Q: What is the target, and what does the starting design look like?

A: The target is a two-component response regulator from Flavobacterium, a protein of the bacterial signalling family usually switched by phosphorylation. The binder is an antibody Fv with a heavy chain (HC) and a light chain (LC). Binding effects and structures here are all computed predictions, not laboratory findings. Residues are numbered sequentially along each chain, not by an antibody scheme.

Target sequence: MIIDDNEIDIFIASHVMLKHSFAENIIKYTDPKEALNYLIINQDDTTALPEVILLDIMMPLMNGFEFMENYEQLNNKIKKHCKVFIVSSTIDKEDLQRAEDDINVVGFQVKPIDHKFINSIS

Starting design: VH: EVQLQQSGPVLVKPGASVKISCKASGYTSTFDFSHWVRQSNGKSLEWIGRIFIGIGFKSYKHNFKDKASLTVDKSSSTAYMELHSLTSEDSAVYYCAREPIEYWGQGTTLTVSS VL: QAVVTQESALTTSPGETVTLTCRSSTGAVTTGYHLNWVQEKPDHLFTGLIAGTDGRLPGVPARFSGSLIGDKAALTITGAQTEDEAIYFCALASKNRYVFGGGTKLTVL

Q: How does the starting design sit on the target?

A: The heavy chain covers a largely nonpolar surface. HC Phe31, Phe33, Phe52, Ile55 and Phe57 pack there, with target residues Phe85, Val106, Gly107 and Ile121 among their partners. HC Arg50 hydrogen-bonds through its side chain to the target backbone at Asp102, Ile103 and Val105, and HC Glu102 forms a salt bridge with target Lys80. The light chain lies along the target's Asn76, Lys79 and Asp101 to Asn104, largely through backbone hydrogen bonds. This design is the first parent; a replacement joins the parent only if the predicted binding improves.

## Trial 1: LC p.Ser94Tyr

Q: What's the binding outcome of LC p.Ser94Tyr?

A: A large predicted reduction, so the parent stays as it is. Ser94 lies in CDR-L3 and has no steady contact with the target. With Tyr94 the model no longer settles on a reliable placement, so no new contacts can be read. Tyrosine is far bulkier than serine, and the likely problem is room for it at this edge of the interface.

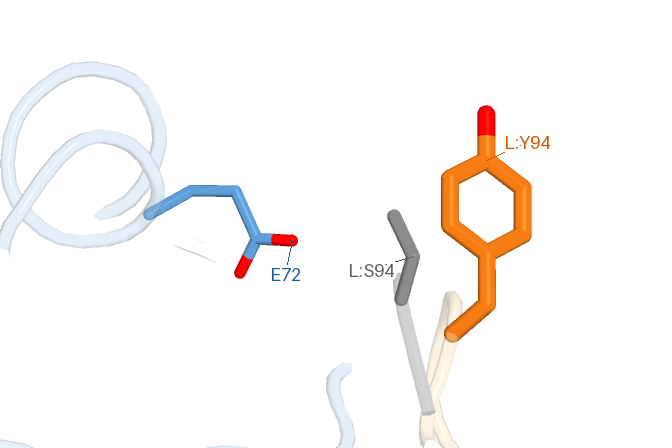
LC p.Ser94Tyr laid onto the parent's pose, with the old side chain gray, the new one orange and target Glu72 blue. These views use one predicted model apiece and draw its polar contacts as dashes; the description keeps to bonds found in a majority of the models.

## Trial 2: HC p.Phe31Met

Q: Please excuse the basic question, but what does HC p.Phe31Met do to affinity for the target?

A: It is predicted to raise it, and Met31 enters the parent. In CDR-H1, Phe31 packs against target Val52, Lys83, Phe85 and Ile121. Met31 gives up Val52 but keeps the other three, while HC Ile55 gains packing on target Phe117. Methionine is nonpolar and flexible, which probably lets it suit this greasy surface without an aromatic ring.

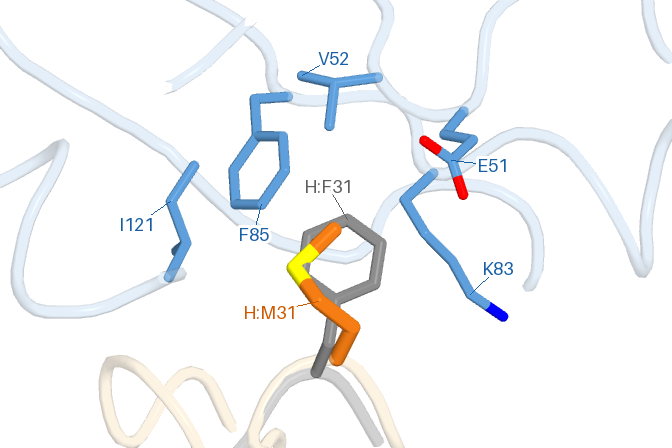
HC p.Phe31Met beside target residues Glu51, Val52, Lys83, Phe85 and Ile121.

## Trial 3: LC p.Tyr33Gly

Q: Would the LC p.Tyr33Gly variant bind the target less well than the parent?

A: No, about as well, by prediction; the parent is unchanged. Tyr33, in CDR-L1, reaches target Asn76 through a backbone hydrogen bond, and Gly33 makes only marginal contact there. Backbone hydrogen bonds from LC Thr31 to Asn76 and HC Glu99 to Lys80 also disappear, as does the one from the LC Thr53 side chain to Asn76. LC His34 gains packing on Ile103. The tyrosine side chain has no listed contact of its own, which may be why its loss costs little, though the contacts don't explain why the other losses go unpunished.

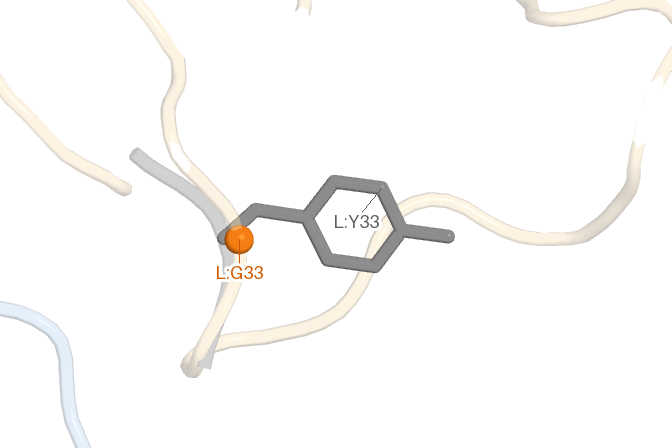
LC p.Tyr33Gly, with no target residue close enough to be drawn.

## Trial 4: HC p.Ser59Pro

Q: What would you expect if HC p.Ser59Pro were applied to the binder and then tested against the target?

A: Expect much weaker binding, according to the model; the parent keeps Ser59. This CDR-H2 serine rests against target Glu100. With Pro59 the complex has no dependable predicted arrangement. Proline's ring restricts the backbone, so it may disturb the loop that carries several other contacts.

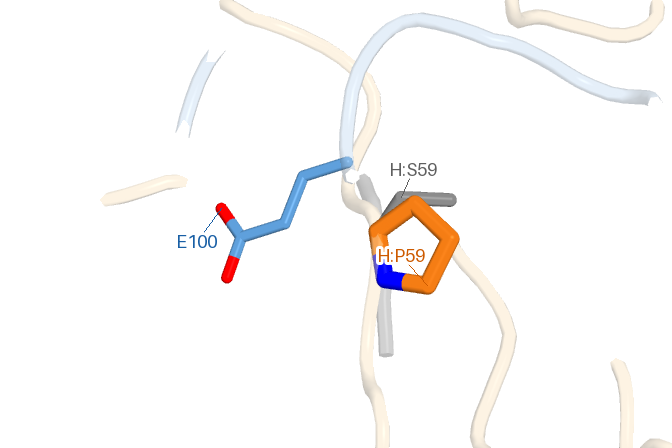
HC p.Ser59Pro beside target Glu100.

## Trial 5: HC p.Glu102Ala

Q: What's the binding outcome of HC p.Glu102Ala?

A: A predicted reduction, and the parent keeps Glu102. In CDR-H3, Glu102 forms a salt bridge with target Lys80; Ala102 has no steady contact. Also lost are HC Arg50's hydrogen bond to the backbone of Asp102, HC Glu99's backbone bond to Lys80 and one of LC Thr31's two backbone bonds to Asn76. The simplest reading is that alanine has no charge to offer the lysine.

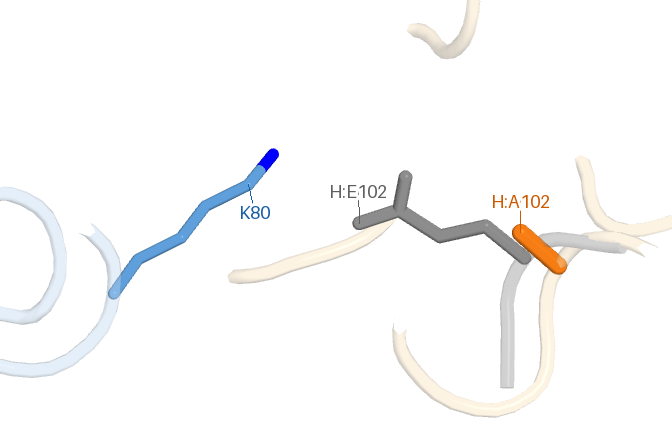
HC p.Glu102Ala beside target Lys80.

## Trial 6: HC p.Ser59Phe + LC p.Lys95Tyr + LC p.Asn96Arg

Q: Please excuse another basic question, but what does HC p.Ser59Phe + LC p.Lys95Tyr + LC p.Asn96Arg do to affinity for the target?

A: It is predicted to reduce it greatly, and none of the three is kept. In the parent, HC Ser59 packs on target Glu100, LC Lys95 pairs backbone to backbone with Ile103, and LC Asn96 packs on Asp101. The triple variant has no trustworthy modelled placement. Phe59 and Arg96 both add bulk, which may be hard to fit, but the replacements came together and the blame cannot be divided.

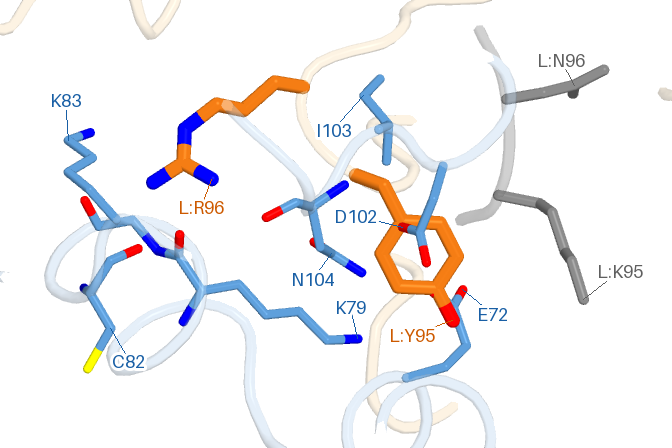
LC p.Lys95Tyr and p.Asn96Arg laid onto the parent's pose, beside target residues including Lys79, Lys80, Asp102 and Ile103.

## Trial 7: HC p.Phe57Asn + LC p.Asp54Glu

Q: Would the HC p.Phe57Asn + LC p.Asp54Glu variant bind the target less well than the parent?

A: Yes, much less well, the model predicts, and the parent stands. HC Phe57, in CDR-H2, packs across target Ala99, Glu100, Val105, Val106, Gly107 and Phe108; LC Asp54 has no steady contact. The variant gives no reliable arrangement. Polar asparagine is probably a poor stand-in for phenylalanine on this mostly nonpolar surface, though the pair was not separated.

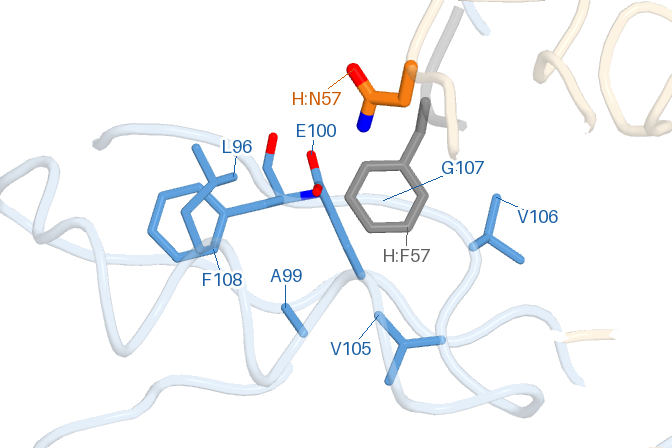
HC p.Phe57Asn beside target residues Leu96, Ala99, Glu100, Val105, Val106, Gly107 and Phe108.

## Trial 8: HC p.Phe52Val + HC p.Phe57Ala

Q: What would you expect if HC p.Phe52Val + p.Phe57Ala were applied to the binder and then tested against the target?

A: Expect far weaker binding, by prediction; both phenylalanines stay. Phe52 packs on target Phe85 and Val106, next to the broad footprint of Phe57. The variant's placement cannot be relied on. Both new side chains are nonpolar but smaller, so lost packing area is a likely cause, with the share of each unknown.

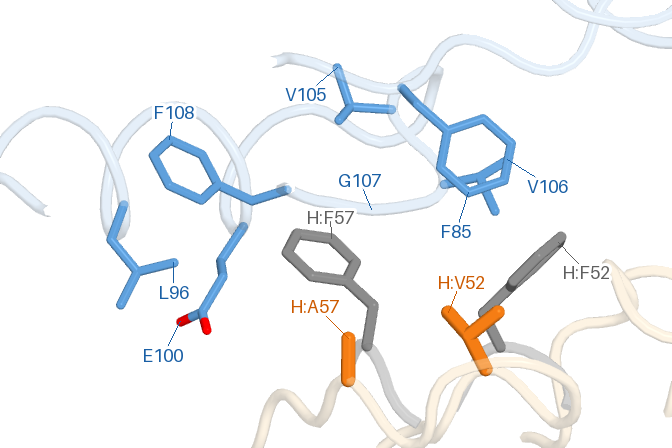
HC p.Phe52Val and p.Phe57Ala beside target residues including Phe85, Glu100, Val106 and Phe108.

## Trial 9: HC p.Gly54Ala + HC p.Pro100Asp

Q: What's the binding outcome of HC p.Gly54Ala + p.Pro100Asp?

A: A predicted improvement, and both replacements join the parent. In CDR-H2, Gly54 only grazes target Ser120, and Ala54 grazes Ser120 and Ile121. In CDR-H3, Pro100 has no steady contact, whereas Asp100 forms a salt bridge with target Lys80. Three contacts vanish: HC Arg50 to the Asp102 backbone, HC Ile55 on Phe117 and the HC Glu99 backbone to Lys80. The added negative charge facing a lysine may outweigh them, but the pair was not tested apart.

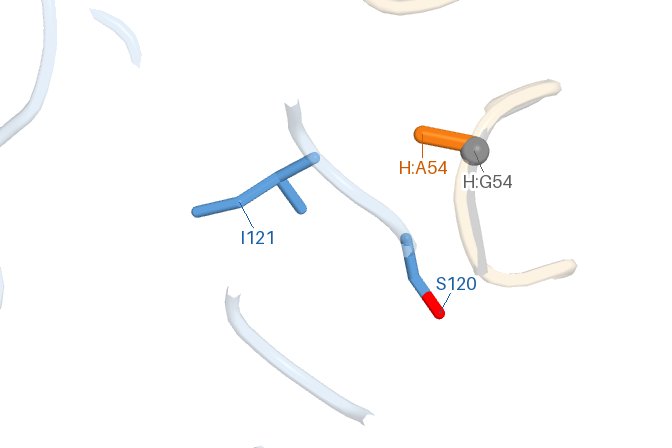
HC p.Gly54Ala beside target Ser120 and Ile121.

## Trial 10: HC p.Phe57Tyr + LC p.Tyr98Lys

Q: Please excuse the basic question, but what does HC p.Phe57Tyr + LC p.Tyr98Lys do to affinity for the target?

A: It is predicted to reduce it, so neither is carried forward. HC Tyr57 gains a hydrogen bond to the backbone of target Glu100 but packs only on Val106 and Gly107, a narrower footprint than that of Phe57. LC Lys98 still packs on Ile103, as Tyr98 does, and LC Asn96 gains a backbone pairing with Asp101. The lost packing at position 57 may matter more than the gained hydrogen bonds, though two replacements are involved.

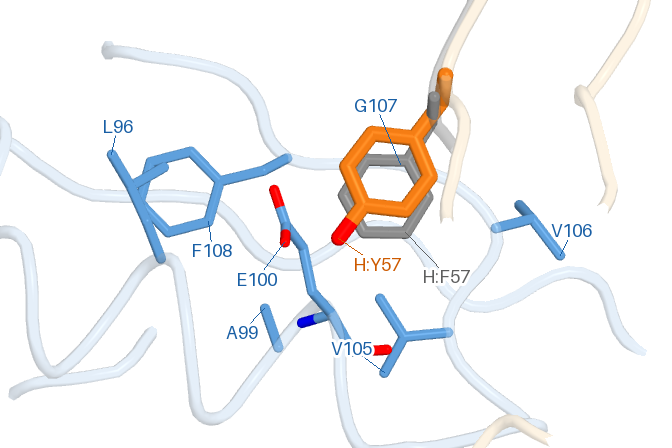
HC p.Phe57Tyr beside target residues Leu96, Ala99, Glu100, Val105, Val106, Gly107 and Phe108.

## Trial 11: HC p.Ala54His

Q: Would the HC p.Ala54His variant bind the target less well than the parent?

A: Yes, far less well, by prediction, and Ala54 stays. His54 makes more contacts than Ala54: side-chain hydrogen bonds to the backbone of target Ser120, Ile121 and Ser122, plus packing on Ile121. HC Arg50 regains Asp102, and HC Ile55 packs on Ser120. Yet HC Met31 loses Ile121, Phe52 loses Phe85 and Phe57 loses Phe108. The larger, more polar histidine probably gains its bonds at the expense of nonpolar packing.

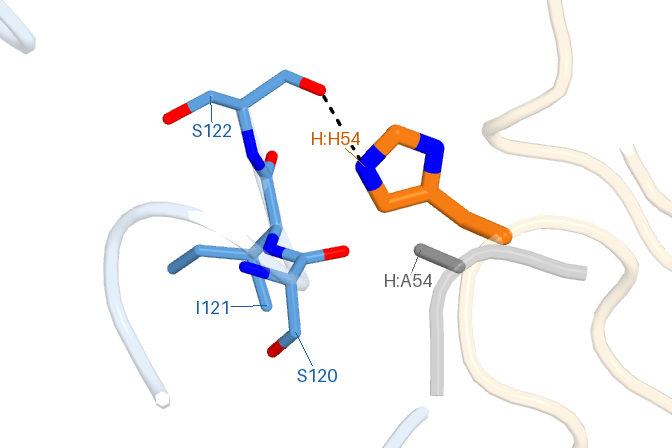
HC p.Ala54His beside target Ser120, Ile121 and Ser122.

## Trial 12: HC p.Phe57His

Q: What would you expect if HC p.Phe57His were applied to the binder and then tested against the target?

A: Expect much weaker binding, the model says, and Phe57 remains. His57 still packs on target Ala99, Glu100, Val106 and Gly107 but loses Val105 and Phe108, and HC Ser59 loses Glu100. Histidine is aromatic too, but smaller and more polar, which likely suits these nonpolar neighbours less.

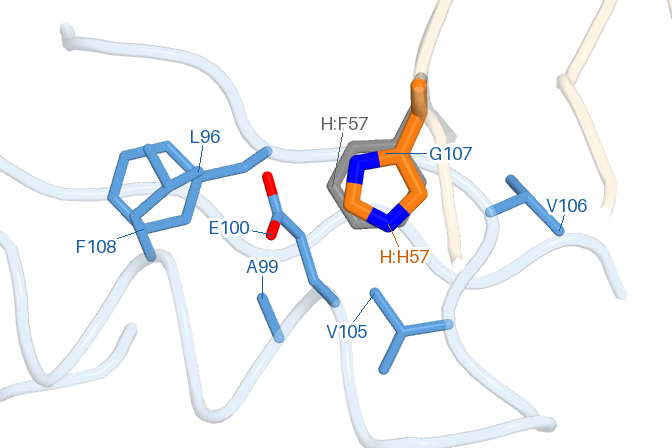
HC p.Phe57His beside target residues Leu96, Ala99, Glu100, Val105, Val106, Gly107 and Phe108.

## Trial 13: HC p.Ile55Val + LC p.Asn96Thr + LC p.Tyr98Trp

Q: What's the binding outcome of HC p.Ile55Val + LC p.Asn96Thr + LC p.Tyr98Trp?

A: A predicted improvement, and all three enter the parent. HC Val55 still packs on target Phe85, and LC Thr96 still packs on Asp101. LC Trp98 only grazes Ile103, where Tyr98 packed. HC Arg50 regains its hydrogen bond to the Asp102 backbone, which may help. The contacts otherwise explain little of the gain, and it cannot be assigned to any one replacement.

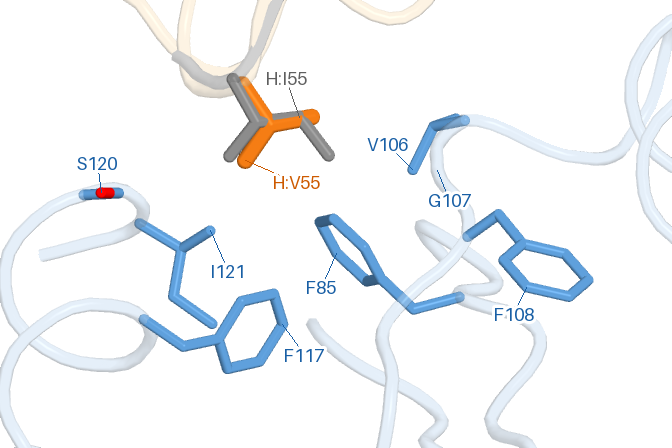
HC p.Ile55Val beside target residues including Phe85, Val106, Phe117 and Ile121.

## Trial 14: HC p.Phe52Trp + LC p.Arg97Gly

Q: Please excuse the basic question, but what does HC p.Phe52Trp + LC p.Arg97Gly do to affinity for the target?

A: It is predicted to reduce it greatly, and the parent is unchanged. HC Phe52 packs on target Lys83, Phe85 and Val106, while LC Arg97 only grazes Ile103. The variant has no dependable placement. Tryptophan is larger than phenylalanine and may not fit the same space, but the paired glycine leaves this uncertain.

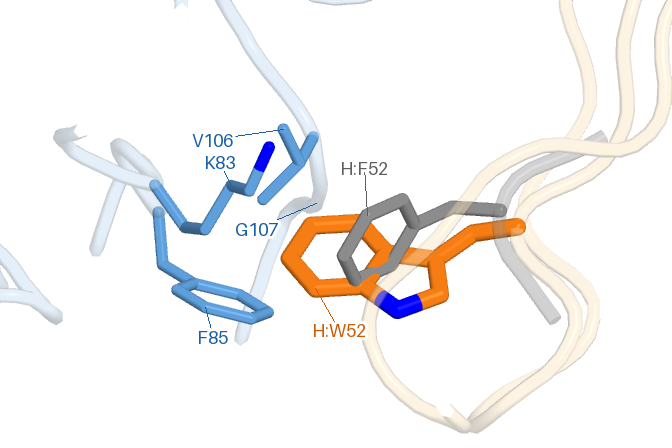
HC p.Phe52Trp laid onto the parent's pose, beside target Lys83, Phe85, Val106 and Gly107.

## The resulting design

Q: Which design is the overall best?

A: The parent left by trial 13, predicted to bind far better than the start. It carries HC p.Phe31Met + p.Gly54Ala + p.Ile55Val + p.Pro100Asp and LC p.Asn96Thr + p.Tyr98Trp.

Final design: VH: EVQLQQSGPVLVKPGASVKISCKASGYTSTMDFSHWVRQSNGKSLEWIGRIFIAVGFKSYKHNFKDKASLTVDKSSSTAYMELHSLTSEDSAVYYCAREDIEYWGQGTTLTVSS VL: QAVVTQESALTTSPGETVTLTCRSSTGAVTTGYHLNWVQEKPDHLFTGLIAGTDGRLPGVPARFSGSLIGDKAALTITGAQTEDEAIYFCALASKTRWVFGGGTKLTVL

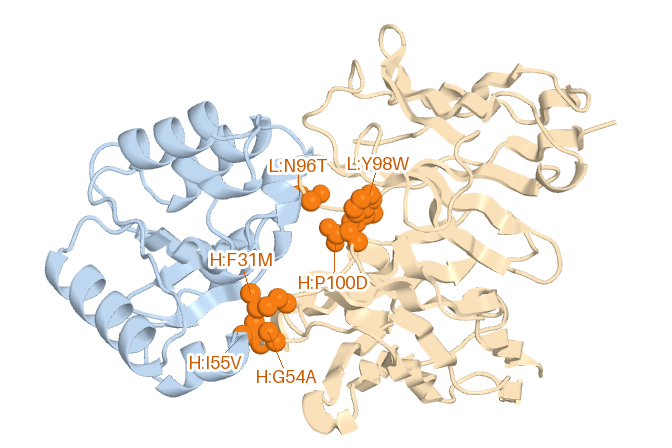
The whole final complex, with the target pale blue, the binder pale orange and the side chains changed from the start as orange spheres.

## What this target wants

Q: What do the predictions favor in a binder for this target?

A: They favor a nonpolar heavy-chain surface against target Phe85, Val106 and Gly107. Phenylalanine at HC 57 is the firmest preference: histidine alone is much worse, and asparagine, alanine and tyrosine fail in combinations. Phe52 also looks worth keeping, though valine and tryptophan were tried only alongside other changes. At HC 31, flexible methionine is favored over phenylalanine.

Small residues suit HC 54 and 59. Histidine at 54 and proline at 59 are each much worse alone, even though histidine adds hydrogen bonds. Near target Lys80, negative charge is favored: losing Glu102 hurts, and Asp100 arrives in a winning pair.

On the light chain, position 94 is best kept small, while position 33 tolerates glycine. Thr96 and Trp98 belong to a winning trio, so their separate worth is unknown. Above all, avoid trading nonpolar packing for a few new polar contacts.